Designing an antibody Fv against a bacterial MaoC-like domain-containing protein

An arginine projects from a strand of this bacterial MaoC-like domain-containing protein, offering a positive charge, hydrogen-bond donors and a long stem to pack against. The site around it combines strands and loops. Every structure and binding outcome here is computed, and none is measured.

Target sequence: MSLHTERFFEDYALGETGGGRSRTVDQSDVNTFAGLTMDFHPAHVDREFAQERFGGRLVHGVLTFGLVVGLTVEYNPRAVAYGYERVRFPGPVMAGDTITATSVVTELTEHRRPGIGLVTKRYTGVNQRAETVLSCLHILAVDRRD

Starting Fv: VH: QVQLQESGAEVMKPGASVKISCKATGYGTTSLMTEWMKQRPGGGLEYIGEITQWQGVTYYNEKFKGKATFTADTSSNTAYMQLSSLTSEDSAVYYCARDNGYIDYWGQGTTLTVSS VL: DIELTQSPATLSVTPGDSVSLSCRASQSIGVTLHWYQQKSHEPPRLLIKYASQLQSGIPSRFSGSGSGTDFTLSINSVETEDFGMYFCGQDKEDPWTFGGGTKLEIK

Co-folded model of the target and the binder:
Amino acid sequence: MSLHTERFFEDYALGETGGGRSRTVDQSDVNTFAGLTMDFHPAHVDREFAQERFGGRLVHGVLTFGLVVGLTVEYNPRAVAYGYERVRFPGPVMAGDTITATSVVTELTEHRRPGIGLVTKRYTGVNQRAETVLSCLHILAVDRRD
Amino acid sequence: QVQLQESGAEVMKPGASVKISCKATGYGTTSLMTEWMKQRPGGGLEYIGEITQWQGVTYYNEKFKGKATFTADTSSNTAYMQLSSLTSEDSAVYYCARDNGYIDYWGQGTTLTVSS
Amino acid sequence: DIELTQSPATLSVTPGDSVSLSCRASQSIGVTLHWYQQKSHEPPRLLIKYASQLQSGIPSRFSGSGSGTDFTLSINSVETEDFGMYFCGQDKEDPWTFGGGTKLEIK
């Protein structure tokens, strides 16, 4: 598998799958993210509060989202994120969980601007127990081949 | 594998309420997205809505707002659907199903009969 | 709501025949269309996800194709265990909707 591949809009296929990479999220990642984003809610940083309420310290939903995007990225120099839709966190991620991310190309849409196509991917993040922890749509603006 | 066990068949009078349960067992059951469907005689399937069991967040198809109410008990991995103000139009088989990016497992179904 | 129209309503075949079942959406749904089999007195079973991806454990005689508004489920060399109802369902938009079904029955 190539580390990156130049791909134009016309090179994407409906139903194409991606991702399959995994990463364990440790408390050090959570603390770093809290410091970066200023989200110090006790669910993430207060061991006693989180243990009592949730059975452990929660990973920020937005951190899970960023990891799923990163675990599915294909390093295409012709693509940029156009947007994300319906980002949901069906289940929690705790420090120590391993997230595996997958994607499926569900739509290919021509954009109003003639040099651009929109590639829509459905993303799913699951933990080590196969429980869904993230779902969303990722919309890529991809250069067309002229 | 995930198994979804629904509560048993129910016979109810018009105007009553019923609560159908869906207990999840097996690998990967603690944070389910549970979908609910209705299948009337004749075989058509209708989507009722969903619940994310850990958060208790719900979505209802407009056709079922006021009719169906979802709850969950995460300690027992059980989702519930309550149907209120029952009429003969509510007689159907009701399914729960797991949503993991697509529906991959269905419960065995709960037959509800509403008769006077 | 996105309407899914399945055809034919009933398809009578002899074991060994190859068949195709149609599902048409009232608007484009990309490939967010899934196929289910339901045998008498059983819950539905997922056959095909995302229009063409065979679910684990489903025989390779089943295949799916199509995108946008027109979708096809194909069964190559129907076996006696394949008779029953077939539904398509979409999850592109809420509310999710299902087709009316195609009954596959022995001729």

HC and LC denote the binder's heavy and light chains, numbered sequentially along each chain. The arginine is target R122, which the LC initially meets with Y50 and D91, while the HC covers target P90 to P92 and reaches E131 and T132. Each mutant is built on the incumbent, the best design so far, and compared with it.

Mutant 1. With HC S31A, predicted affinity is retained. The CDR-H1 serine only brushes target G91, P92 and E131, whereas alanine packs against E131. The hydroxyl appears dispensable, but removing it brings no clear benefit, so the starting design stays.

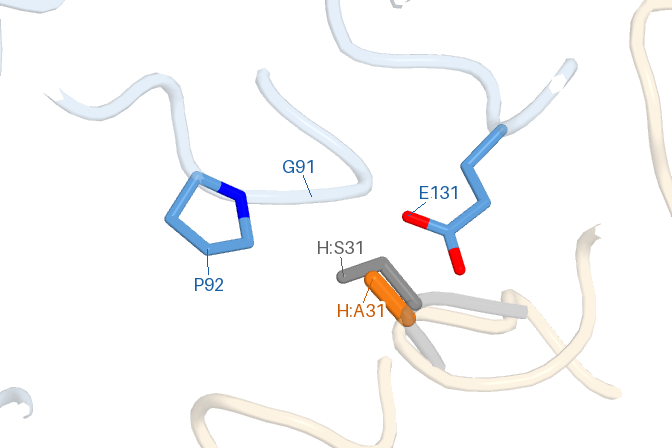
HC S31A beside target G91, P92 and E131, with the old side chain gray, the new one orange and target residues blue. Only one of the repeated predictions is pictured each time, with dashes for its possible hydrogen bonds; the text counts only contacts that most of the models share.

Mutant 2. The LC W96I variant should bind less tightly than the incumbent. This CDR-L3 tryptophan has no persistent target contact, yet the isoleucine mutant cannot be placed reliably on the target. Contacts do not explain the loss; the large ring may support the binding loops from within. Tryptophan stays.

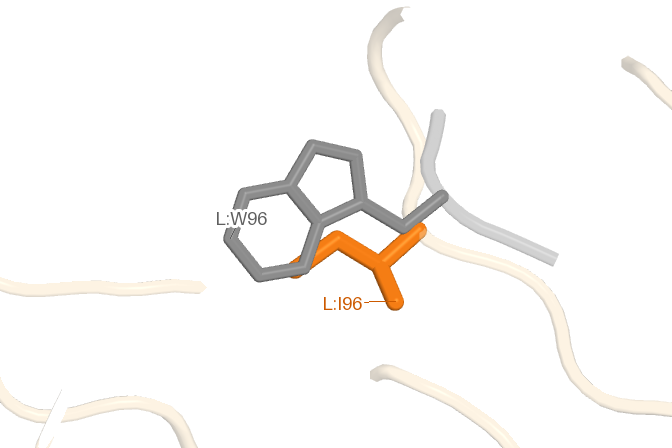
LC W96I, with no target residue close enough to be drawn.

Mutant 3. What LC T32Y does to predicted binding is weaken it greatly. The CDR-L1 threonine grazes target T106 and R122, and with tyrosine no dependable complex emerges. A light contact need not mean spare room, and the ring probably crowds these strands. Threonine is kept.

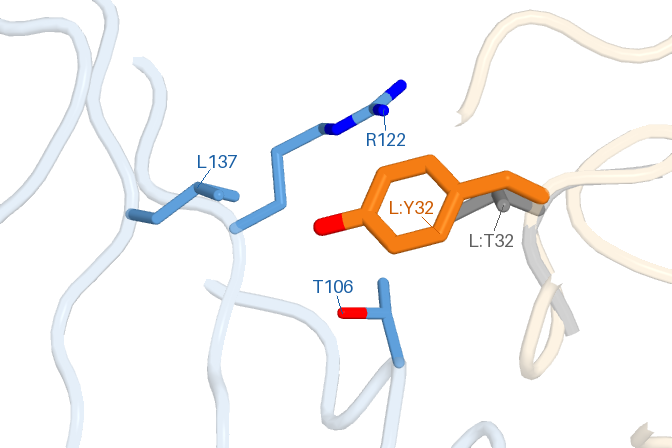
LC T32Y laid onto the earlier design's pose, with target T106, R122 and L137.

Mutant 4. The binder with HC Y27F + LC Y50T is predicted to underperform the incumbent. HC Y27, in CDR-H1, hydrogen-bonds to the backbone of target Q128, which phenylalanine's side chain cannot do. LC Y50, in CDR-L2, covers target V104, T106 and R122, a span too wide for threonine. The mutant's placement is uncertain, and either substitution could be responsible. Neither is kept.

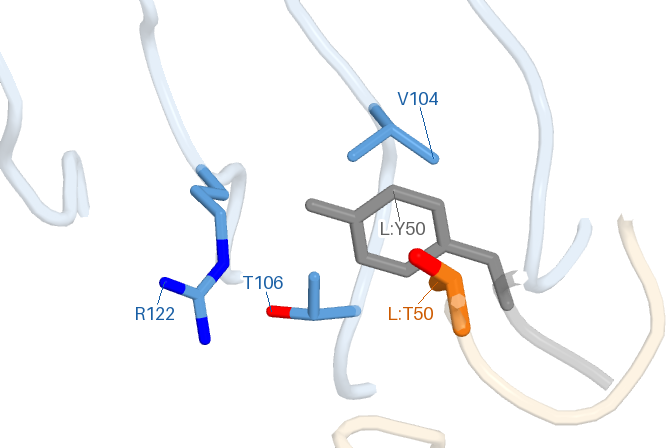
LC Y50T with target V104, T106 and R122.

Mutant 5. Against the target, HC G28S is expected to perform worse than the incumbent. The CDR-H1 glycine skims target R129 and E131, and serine leaves the binding geometry unresolved. The loop may need glycine's backbone freedom, or lack space for a side chain. Glycine remains.

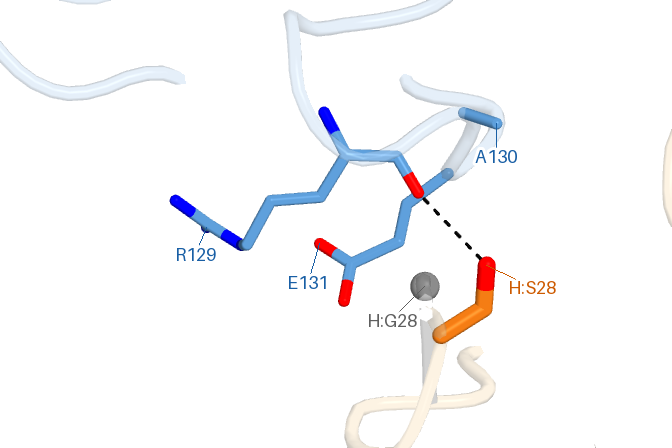
HC G28S near target R129, A130 and E131.

Mutant 6. With HC T29F, predicted affinity is sharply diminished. This CDR-H1 threonine makes only glancing contact with target E131, and the phenylalanine mutant finds no convincing fit. A bulky nonpolar ring is a poor partner for a carboxylate and may also distort the loop. The substitution is dropped.

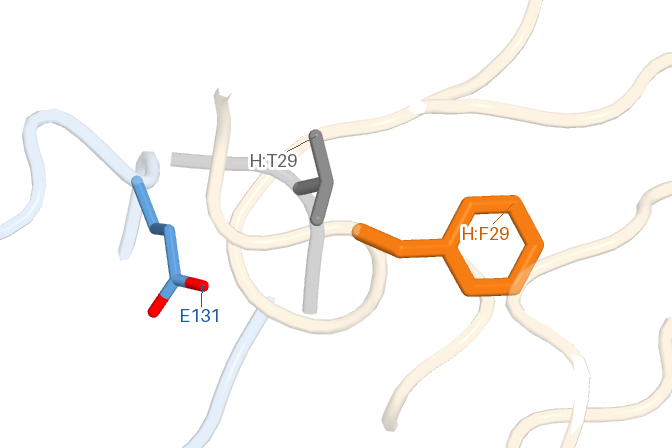
HC T29F laid onto the earlier design's pose, with target E131.

Mutant 7. The HC W54Y variant should bind far less tightly than the incumbent. The CDR-H2 tryptophan lies against target F54, G91 and P92, but tyrosine yields no trustworthy pose. Glycine and proline offer good surfaces for a broad indole, and the smaller ring plausibly covers too little. Aromatic residues are not interchangeable, and tryptophan stays.

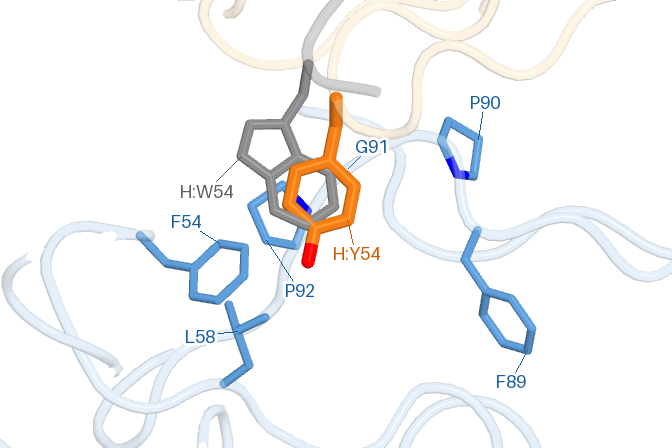
HC W54Y with target F54, L58 and F89 to P92.

Mutant 8. What LC K92Y does to predicted binding is strengthen it. The CDR-L3 lysine forms a salt bridge with target E107; tyrosine both hydrogen-bonds to that glutamate and packs against it. An exposed salt bridge competes with water, so a stiffer side chain that adds packing may be worth more than the charge. This mutant becomes the incumbent.

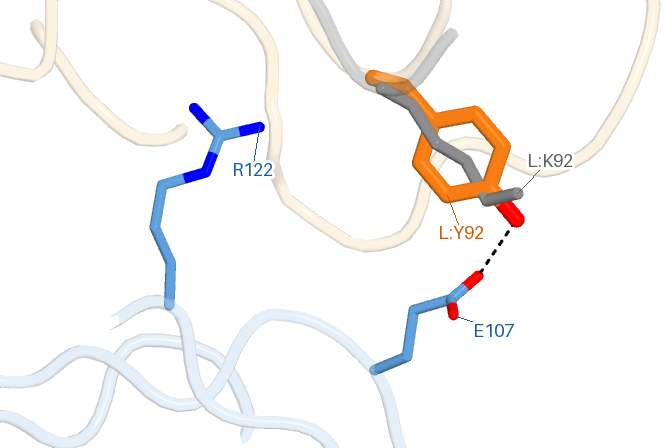
LC K92Y with target E107 and R122.

Mutant 9. The binder with HC L32G is predicted to outbind the incumbent. The CDR-H1 leucine has no lasting target contact, and glycine just reaches target P90. Elsewhere, HC W54 leaves target F54 and gains hydrogen bonds to the backbone of F89 and P90, while HC Q55 loses its bond to F89. LC Y92 adds a backbone hydrogen bond to target R86. Removing bulk seems to let the binder settle differently, and the substitution is carried forward.

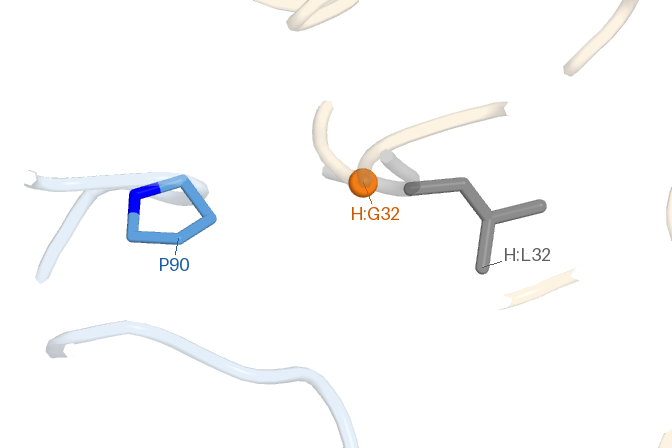
HC L32G beside target P90.

Mutant 10. Against the target, LC Y50W is expected to perform worse than the incumbent. Tryptophan covers target V104, T106 and R122, just as tyrosine does. HC G32 gains a backbone hydrogen bond with target P90, but the backbone of HC G101 loses its bond to R122. The larger ring may disturb the fit around the arginine, so tyrosine stays.

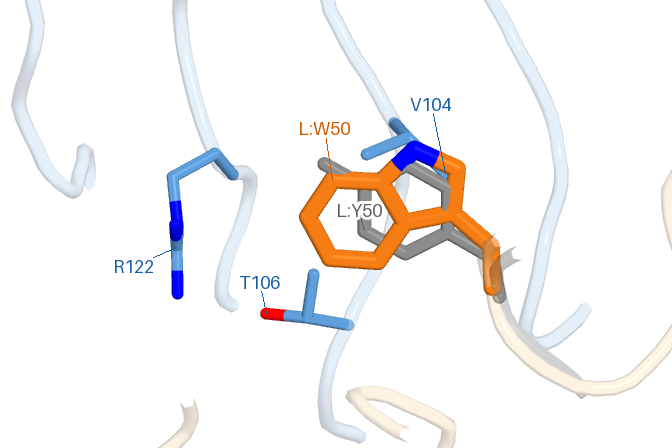
LC Y50W with target V104, T106 and R122.

Mutant 11. With LC V31I, predicted affinity is improved. Both residues pack from CDR-L1 against target L14 and T106 and share a backbone hydrogen bond with T106. Isoleucine keeps valine's branching and adds one carbon, probably filling this patch more snugly. Farther away, HC Y27 gains packing on target A130, and HC G28 and G32 form backbone hydrogen bonds with target R129 and P90, respectively. This is the new incumbent.

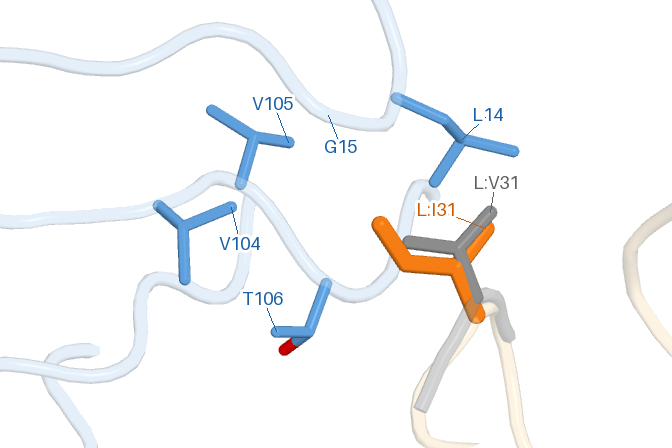
LC V31I with target L14, G15 and V104 to T106.

Mutant 12. The LC D94S variant should bind about as well as the incumbent. The CDR-L3 aspartate only grazes target R88, and serine makes no regular contact. HC T30 gains packing on target E131, while the backbone bonds just acquired by HC G28 and G32 disappear. Opposite charges that scarcely meet seem to contribute little. The incumbent stands.

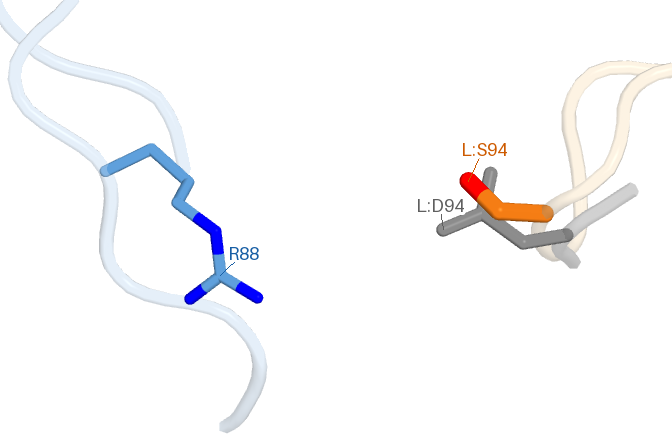
LC D94S near target R88.

Mutant 13. What LC I31Y does to predicted binding is weaken it severely. Isoleucine nestles against target L14 and T106 with its backbone bonded to T106, whereas tyrosine gives no credible arrangement. The patch apparently accepts one carbon more than valine but not a whole ring, which could push the backbones apart. Isoleucine is kept.

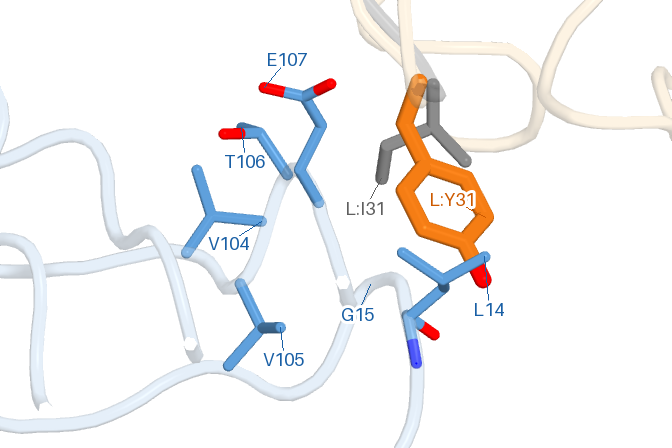
LC I31Y laid onto the earlier design's pose, with target L14, G15 and V104 to E107.

Mutant 14. The binder with LC Q53R is predicted to match the incumbent. Glutamine and arginine both hydrogen-bond from CDR-L2 to the backbone of target G15. Either can serve as a donor, and the added charge brings no evident reward. Glutamine remains.

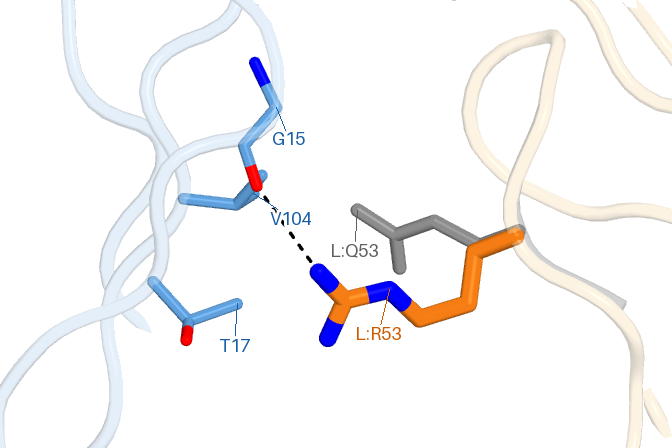
LC Q53R with target G15, T17 and V104.

Mutant 15. Against the target, HC T30A + HC N100D is expected to perform better than the incumbent. In CDR-H1, T30 hydrogen-bonds to target E131 through side chain and backbone, while alanine merely brushes it. In CDR-H3, N100 bonds to target T132, while aspartate bonds to S135 instead. HC Y27, G28 and G101 also lose contacts with target A130, R129 and R122, respectively. A carboxylate is a good acceptor for a serine hydroxyl, but these contacts hardly explain the gain, and neither substitution can be credited alone. Both are carried forward.

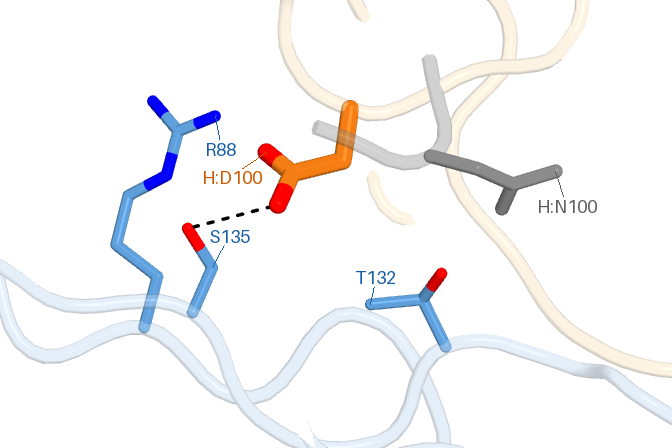
HC N100D with target R88, T132 and S135.

Mutant 16. With LC W96Y, predicted affinity is diminished. Tryptophan holds no regular target contact, and tyrosine lightly touches target R86. HC Y27 regains contacts with target Q128 and A130, and the backbone of HC A30 bonds to E131, but HC D100 loses its bond to S135. Together with isoleucine, this result suggests that the full indole helps shape the binding surface. Tryptophan stays.

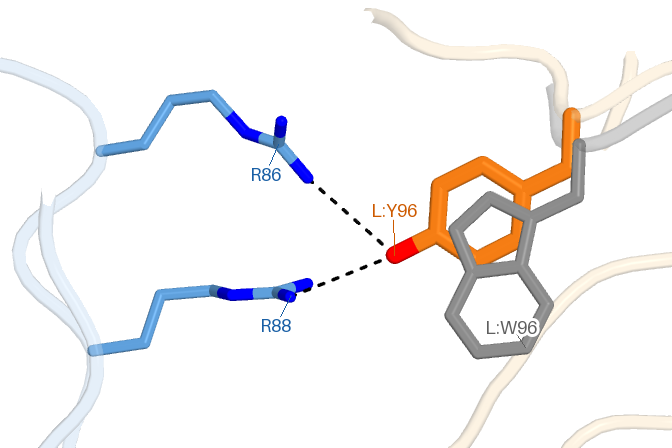
LC W96Y near target R86 and R88.

The best design overall is mutant 15, which carries HC T30A + L32G + N100D and LC V31I + K92Y. Its interface is modelled with confidence, and its predicted binding is far better than that of the starting Fv.

Final Fv: VH: QVQLQESGAEVMKPGASVKISCKATGYGTASGMTEWMKQRPGGGLEYIGEITQWQGVTYYNEKFKGKATFTADTSSNTAYMQLSSLTSEDSAVYYCARDDGYIDYWGQGTTLTVSS VL: DIELTQSPATLSVTPGDSVSLSCRASQSIGITLHWYQQKSHEPPRLLIKYASQLQSGIPSRFSGSGSGTDFTLSINSVETEDFGMYFCGQDYEDPWTFGGGTKLEIK

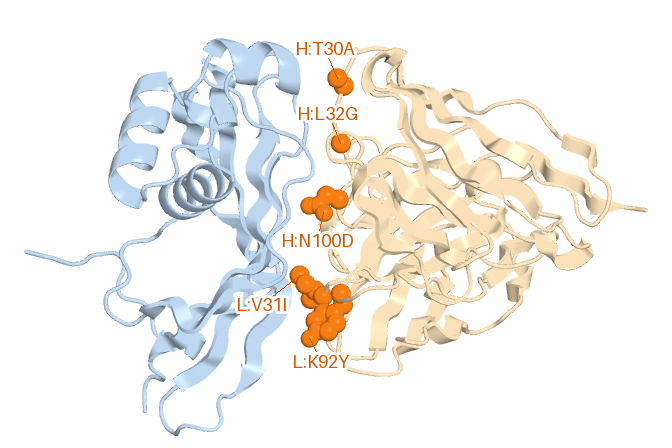
The final complex, with the target pale blue, the binder pale orange and the side chains that differ from the start as orange spheres.

On the target's strands, the predictions favor close-fitting side chains: isoleucine at LC 31 against L14 and T106, tyrosine at LC 50 over V104 and T106, and tyrosine at LC 92 for both packing and hydrogen bonding at E107. A donor at LC 53 serves the backbone of target G15. Acidic residues complete the final interface, with LC D91 and HC E50 forming salt bridges to target R122 and R88, respectively, though neither was varied. HC D100 bonds to target S135, but was tested only alongside HC A30.

At the target's proline loop, the predictions favor tryptophan at HC 54, packing on L58, G91 and P92 and bonding to the backbone of F89 and P90. Glycine at HC 32 meets target P90 backbone to backbone, with HC M33 and T52 packed against the same proline. They disfavor aromatic bulk at LC 31, LC 32 and HC 29, a larger ring at LC 50, serine in place of HC G28, and smaller replacements for HC W54 or LC W96, even though the latter makes no sustained contact with the target.